# Fitting a nanobody to UPF0235 protein C0608_04905

A surface that mixes greasy and charged side chains asks two things of a binder: it must cover the hydrocarbon while leaving nearby charges with water or a suitable partner. This site, on UPF0235 protein C0608_04905 from a Deltaproteobacteria bacterium, posed that problem across helices and neighboring loops.

Target sequence: MPALPPWLTSSPDGLLLSIWAKPRASRTKLAGERDGALAVALAAPPVDGEANAELVKFFSKLLGTPKKNISVAKGATGRSKTLLISGVSEEEALKILTAY

Starting nanobody: QVQLVESGGGSVQAGGSLRLSCAASGNTDSINSMGWFRQAPGKEREGVAALFVPLEKAYYADSVKGRFTVSLDNAKNTVYLQMNSLKPEDTALYYCAAVRYGRLDELLRPEEYQYWGQGTQVTVSA

Predicted complex (target, then binder):
């Protein structure tokens, strides 16, 4: 098994995805890496609740798992966030998150 | 539910072009993939082109690479298939399809898709 990138960790409760969020984008998209986190441009204002909701919506669609399977485990306020994601295998998530 | 309506089919001479449209309506929020399929008489339905929407990544059957382009207008919930350099073997009934939570490397498989349009005929004469 190849080594996981620093922004993706497997745990008993699901996958942990480290995110650096950049609000006020025209559209939400993956934007590379920053300081070992997956950088994400967000089509949301810099309001924590709206940014978190946009992240959950985006990753639900991207990884093919319902929104209820995604939560903000760390960093509900601030740009550095960790998502907990279930219903997606490590292999499938890595394939998708490195295909852009 | 999701409704898909294709348009743009017709008859054209070999070497010509056609642009198919597929308008999606209904609950499209979680649709992450849309594709074009075709079925010629006596043959099984086959994948032509598909789009994985969140990454805007397109996949093509080998037989159409370089000639066909799939694209999306998010504002209109409409996916397009631009078909250039058409050949008689492209003659078929063309279907638009959509799926919630499609898997990245299976998007040209008809079995992956939940919602289907009624089809639009493309006829290419020699």
């Amino acid at each position: 098994m190849p080594a996981l990138p620093p922004w993706l960790t497997s745990s008993p409760d699901g996958l942990l995805l480290s995110i650096w969020a950049k609000p006020r984008a025209s559209r939400t998209k993956l934007a590379g890496e920053r300081d070992g986190a997956l950088a994400v441009a967000l089509a949301a204002p810099p309001v924590d609740g709206e940014a978190n909701a946009e992240l959950v919506k985006f990753f639900s669609k991207l990884l093919g798992t319902p929104k209820k399977n995604i939560s903000v485990a760390k960093g509900a306020t601030g740009r550095s966030k960790t998502l907990l994601i279930s219903g997606v295998s490590e292999e499938e998530a890595l394939k998708i998150l490195t295909a852009y | 539910q999701v409704q898909l309506v294709e348009s743009g089919g017709g008859s054209v001479q070999a070497g010509g072009s056609l642009r198919l449209s597929c308008a999606a309506s209904g609950n499209t929020d979680s649709i992450n993939s849309m594709g074009w399929f075709r079925q010629a008489p006596g043959k099984e339905r086959e994948g032509v082109a598909a789009l994985f929407v969140p990454l805007e990544k397109a996949y093509y059957a080998d037989s159409v690479k370089g000639r066909f382009t799939v694209s999306l207008d998010n504002a209109k919930n409409t996916v397009y298939l631009q078909m250039n350099s058409l050949k008689p073997e492209d003659t078929a009934l063309y279907y638009c399809a959509a799926v919630r939570y499609g898997r990245l490397d299976e998007l040209l498989r008809p079995e992956e898709y939940q919602y289907w349009g009624q089809g639009t005929q493309v006829t290419v004469s020699a």

Numbering runs sequentially along each chain, without an antibody scheme. Every structure and binding outcome here was computed from models, and none was measured.

Initially, the binder's CDR2 loop laid Phe52, Pro54 and Leu55 against a nonpolar patch around target Leu62, while its CDR1 residues Asp29 and Asn32 hydrogen-bonded to target Lys61. A script chose the swaps, all in the binder, and each mutant was compared with the reference, the best design up to that point.

## I31G/E56L/L104A

Binder Ile31 had grazed target Lys61, Glu56 had formed a salt bridge with target Arg27, and Leu104 had brushed target Lys95, Ile96 and Ala99. In mutant I31G/E56L/L104A, predicted binding was greatly diminished. No reliable complex emerged. Leucine cannot pair with arginine's charge, but the two simultaneous truncations could also have been responsible.

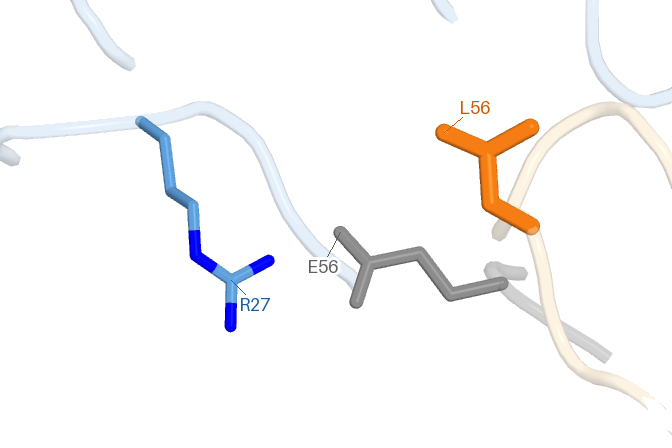
E56L is shown near target Arg27, with the old side chain gray, the new one orange and the target's residues blue. Only one of the repeated predictions is pictured each time, with dashes for its possible hydrogen bonds; the text counts only contacts that most of the models share.

## L55M/K57I/Y101M

Binder Leu55 had nestled against target Leu30, Leu62 and Tyr100, Lys57 had skimmed target Ala99, and Tyr101 had covered target Gly64 and Thr65. Modelled binding with L55M/K57I/Y101M worsened sharply, and the binder's placement became uncertain. Flexible methionine may have suited the nonpolar patch less well than leucine, though no swap was isolated here.

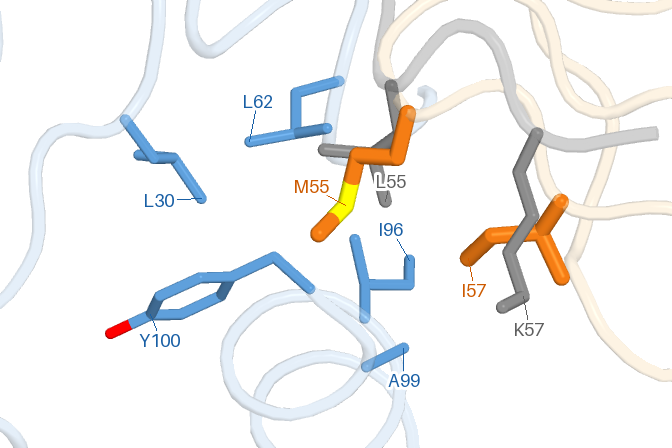
L55M and K57I are shown with target Leu30, Leu62, Ile96, Ala99 and Tyr100.

## Y101E

Binder Tyr101, in CDR3, had rested its ring on the target loop at Gly64 and Thr65. Against the reference, Y101E lowered predicted affinity. The models gave no dependable arrangement. A carboxylate is costly to strip of water, and this stretch of loop probably offered little compensation.

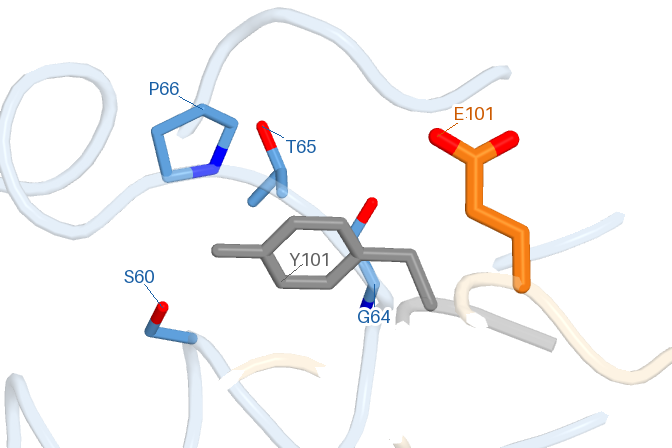
Y101E is shown with target Ser60, Gly64, Thr65 and Pro66.

## P54E

Binder Pro54 had sat against target Lys61 and Leu62. The predicted affinity of P54E was severely compromised, and its docking was unresolved. Although a lysine lay nearby, glutamate presumably brought charge too close to the leucine while removing proline's restraint on the backbone.

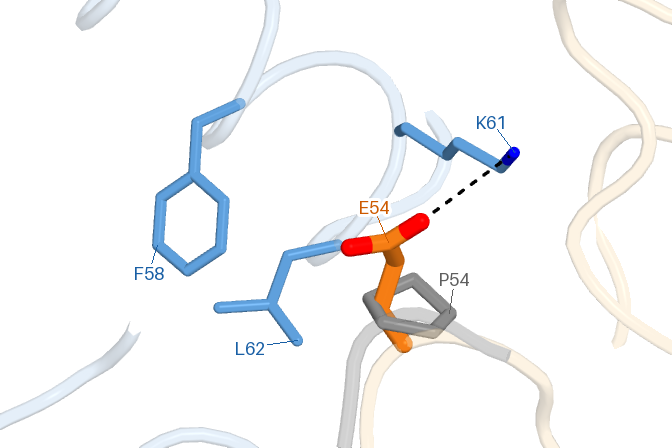
P54E is shown with target Phe58, Lys61 and Leu62.

## Y101M

This swap returned to binder Tyr101, which had lain over target Gly64 and Thr65. Variant Y101M showed essentially no change in computed affinity, so the reference stayed. Methionine kept the Gly64 contact, while binder Asp29 lost its backbone hydrogen bond with target Lys61. The aromatic ring appeared dispensable, which pointed suspicion for the earlier triple mutant toward L55M, K57I or the combination.

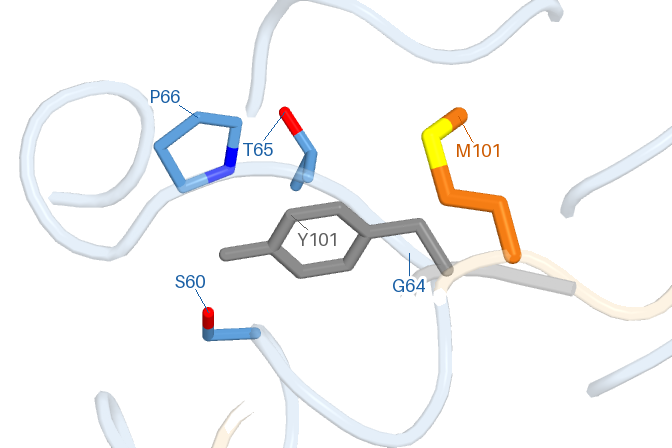
Y101M is shown with target Ser60, Gly64, Thr65 and Pro66.

## P54T

The ring of binder Pro54 had met target Lys61 and Leu62. In mutant P54T, predicted binding fell steeply, and no trustworthy complex was found. Threonine is small and uncharged, so charge alone could not explain this position's sensitivity. Proline's shape or rigidity seemed to matter.

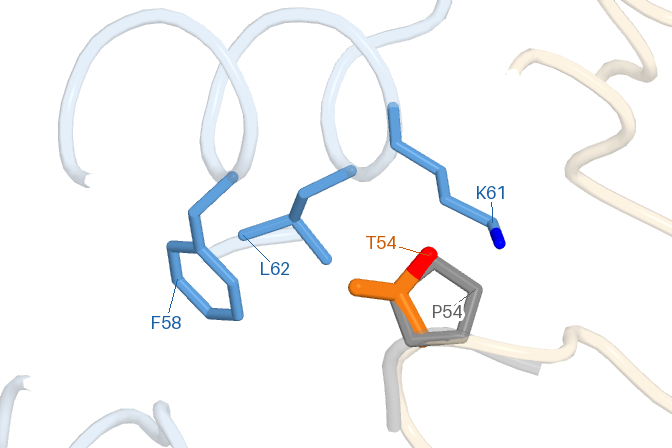
P54T is shown with target Phe58, Lys61 and Leu62.

## K57S

Binder Lys57, in CDR2, had only skimmed target Ala99. Modelled binding with K57S worsened, leaving the binder's orientation in doubt. So faint a contact hardly explained the result, although lysine's long hydrocarbon stem may have provided cover that serine could not.

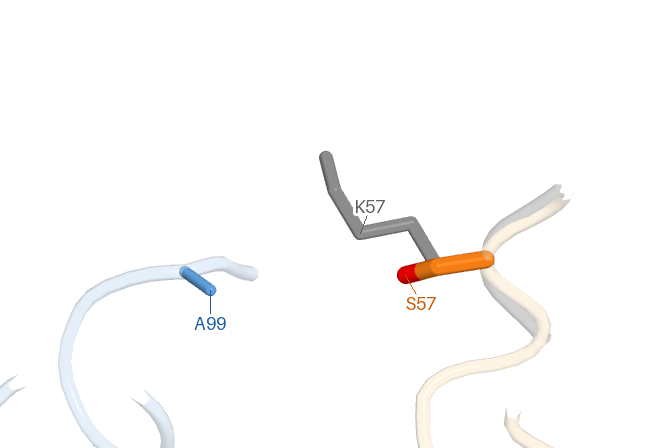
K57S is shown with target Ala99.

## I31Q

Binder Ile31, in CDR1, had made glancing contact with target Lys61. Relative to the reference, I31Q raised predicted affinity and was carried forward. Glutamine touched Lys61 just as lightly, so the contacts did not explain the gain. A polar amide may simply have suited this position at the interface's edge.

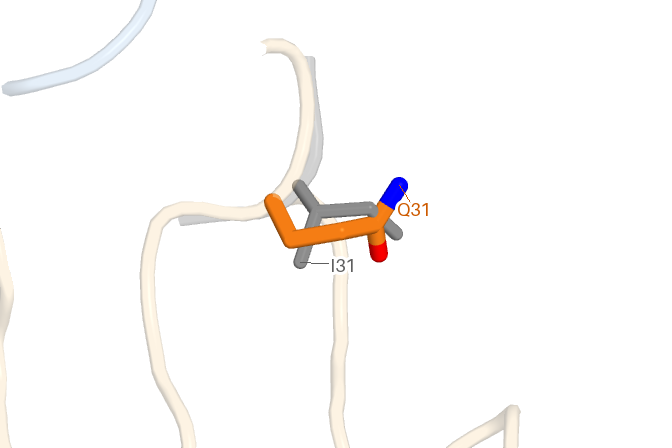
I31Q is shown, with no target residue close enough to draw.

## Q114K

Binder Gln114, late in CDR3, had made no lasting contact with the target. The predicted affinity of Q114K was essentially unaltered, and the swap was not kept. Lysine likewise found no partner, and its charge was probably accommodated by water.

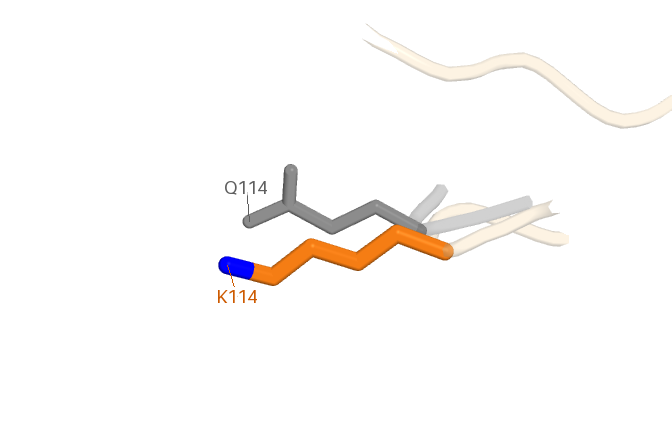
Q114K is shown, with no target residue near enough to include.

## R103D

Binder Arg103, in CDR3, had brushed target Glu92. Variant R103D showed a large loss in computed affinity and could not be placed reliably. Reversing the charge likely set two carboxylates against each other, since repulsion can act even without close contact.

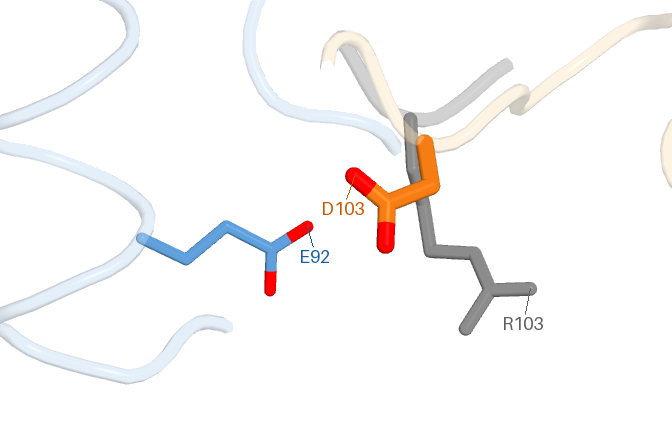
R103D is shown laid onto the earlier design's pose, with target Glu92.

## D29H/P54S/L104P

In the reference, binder Asp29 had a salt bridge to the target's Lys57 and a backbone hydrogen bond with target Lys61. Pro54 lay against target Lys61 and Leu62, and Leu104 against target Ile96. In mutant D29H/P54S/L104P, predicted binding was greatly diminished, with no convincing complex. Losing Pro54 fitted the earlier pattern, but removing an acid and constraining CDR3 with proline could also have contributed.

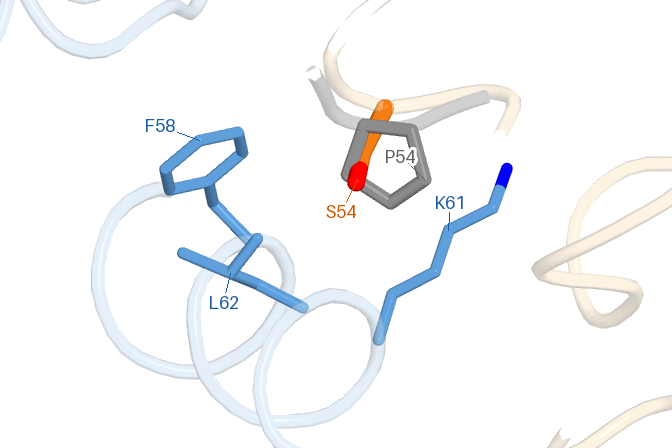
P54S is shown laid onto the earlier design's pose, with target Phe58, Lys61 and Leu62.

## N32Y/L55Y/Y101L

Binder Asn32 had leaned on target Lys61 and hydrogen-bonded to its backbone. Leu55 had contacted target Leu30, Leu62 and Ala99, and Tyr101 had covered target Gly64 and Thr65. Modelled binding with N32Y/L55Y/Y101L worsened markedly, and no clear binding mode remained. The two new rings may have crowded sites suited to smaller residues, though the individual effects were inseparable.

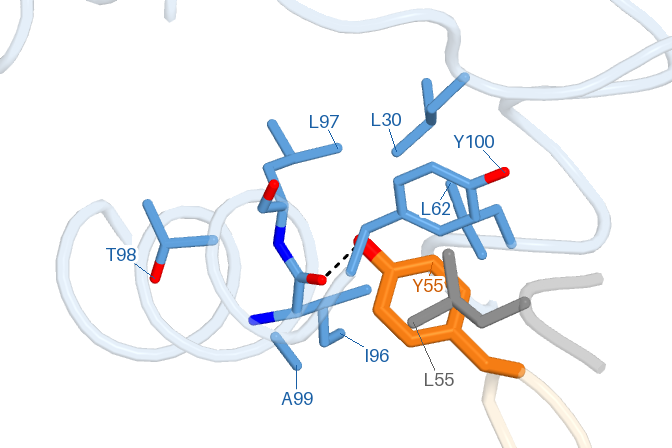
L55Y is shown with target Leu30, Leu62, Ile96, Leu97, Thr98, Ala99 and Tyr100.

## R103K

Binder Arg103 had lain just within reach of target Glu92. Compared with the reference, R103K raised predicted affinity and was retained alongside I31Q. Lysine made no persistent target contact, so the contacts left the gain unexplained. It may have preserved a favorable charge near Glu92 with less bulk.

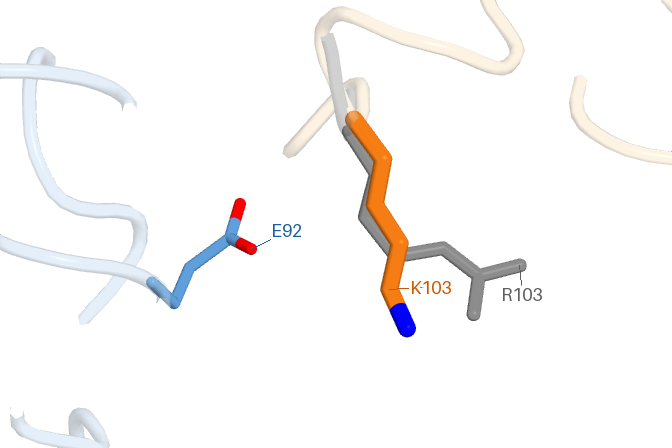
R103K is shown with target Glu92.

## K57L

Binder Lys57 had remained in faint contact with target Ala99. The predicted affinity of K57L was about unaltered, and the reference stood. Leucine settled against Ala99, while binder Leu55 traded that residue for target Ile96 and Tyr100. Read with K57S, this suggested that side-chain size mattered more here than positive charge.

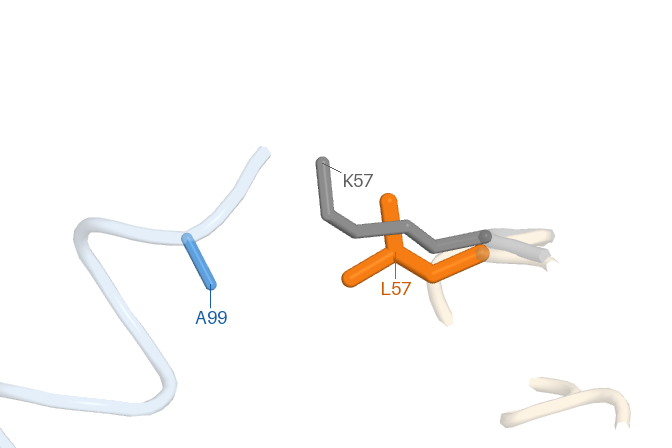
K57L is shown with target Ala99.

## P54V

Binder Pro54 had still been pressed against target Lys61 and Leu62. Variant P54V showed a large loss in computed affinity. Valine kept both contacts and reached target Phe58. Elsewhere, binder Lys57 settled on target Ala99, Tyr101 reached target Pro66, and Leu104 gained a backbone hydrogen bond with target Glu92, while Leu55 left target Leu30.

These added contacts did not account for the loss. Because charged, polar and nonpolar replacements had all fared poorly, proline's hold on the loop's shape was the likeliest explanation.

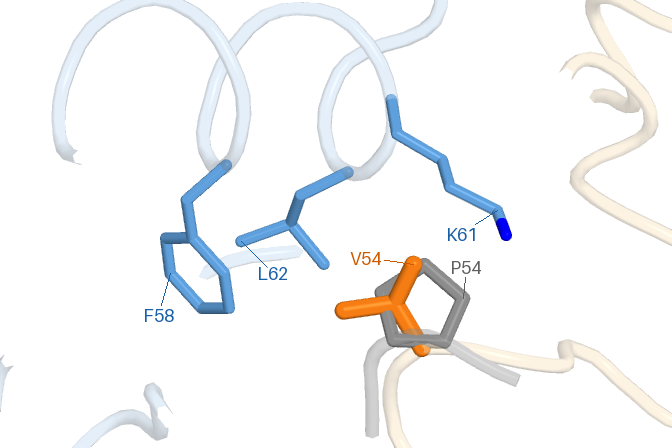
P54V is shown with target Phe58, Lys61 and Leu62.

## K57L/Y101N/E106Y

Binder Lys57 had grazed target Ala99, Tyr101 had covered target Gly64 and Thr65, and Glu106 had lacked a steady target partner. In mutant K57L/Y101N/E106Y, predicted binding was enhanced, and all three swaps joined the reference.

Leu57 touched Ala99 lightly, Asn101 kept the Gly64 contact, and Tyr106 made no lasting contact. Binder Asn32 gained a hydrogen bond to the backbone of target Leu62, Arg100 reached target Gly64, and Leu55 shifted from target Leu30 to Ile96. The loops may have seated better, but no single swap earned the credit: K57L alone had been neutral, and the others were never isolated.

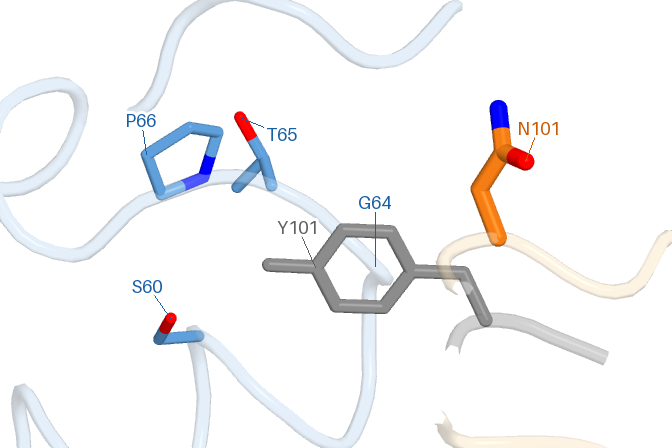
Y101N is shown with target Ser60, Gly64, Thr65 and Pro66.

## G102E

Binder Gly102, in CDR3, had lightly touched target Glu92 and Ile96. Modelled binding with G102E worsened sharply, and the complex was poorly defined. Glutamate may have repelled Glu92, crowded the interface or prevented a backbone turn that favored glycine.

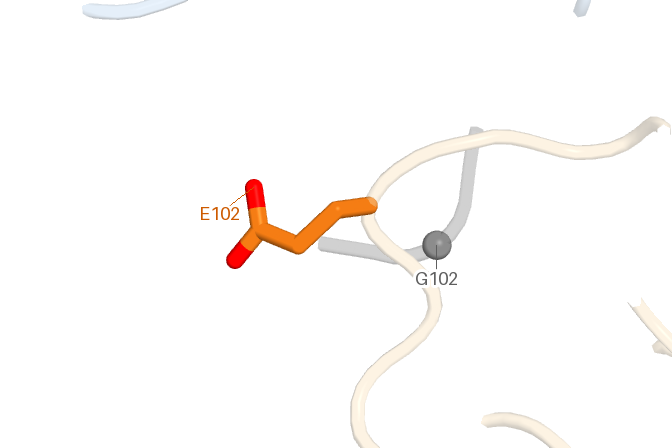
G102E is shown, with no target residue close enough to draw.

## What this target wants from a binder

The best design carried I31Q/K57L/Y101N/R103K/E106Y. Its predicted binding was far better than the starting nanobody's, and its interface was modelled with confidence.

Final nanobody: QVQLVESGGGSVQAGGSLRLSCAASGNTDSQNSMGWFRQAPGKEREGVAALFVPLELAYYADSVKGRFTVSLDNAKNTVYLQMNSLKPEDTALYYCAAVRNGKLDYLLRPEEYQYWGQGTQVTVSA

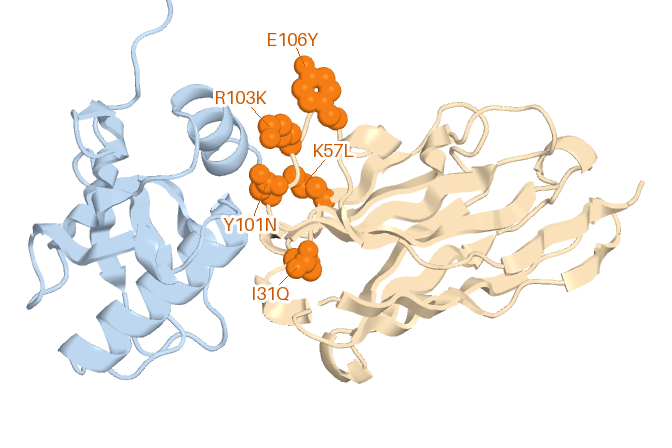
The whole final complex is shown with the target pale blue, the binder pale orange and the side chains that differ from the start as orange spheres.

The predictions favored a nonpolar center, with binder Phe52, Pro54 and Leu55 covering target Leu62, and Phe52, Leu55 and Leu104 meeting target Ile96. Proline at 54 had the strongest support. Phe52 was never varied, and Leu55 and Leu104 changed only in combinations.

Around that center, the models favored complementary polar groups. Binder Asn32 hydrogen-bonded to the backbone of target Lys61 and Leu62, and Asp29 kept its backbone hydrogen bond with Lys61. Binder Glu56 paired with target Arg27, and Asp105 with target Lys95. In the final model, binder Lys103 and the Leu104 backbone met target Glu92, while Arg100 and Asn101 lay against target Gly64.

At the binder's edges, the predictions favored glutamine at 31, lysine or leucine at 57, an uncharged residue at 101, glycine at 102 and lysine at 103. They argued against replacing Pro54, shortening position 57 to serine, or placing acids at 101 through 103. Additional contacts alone were no assurance of better predicted binding.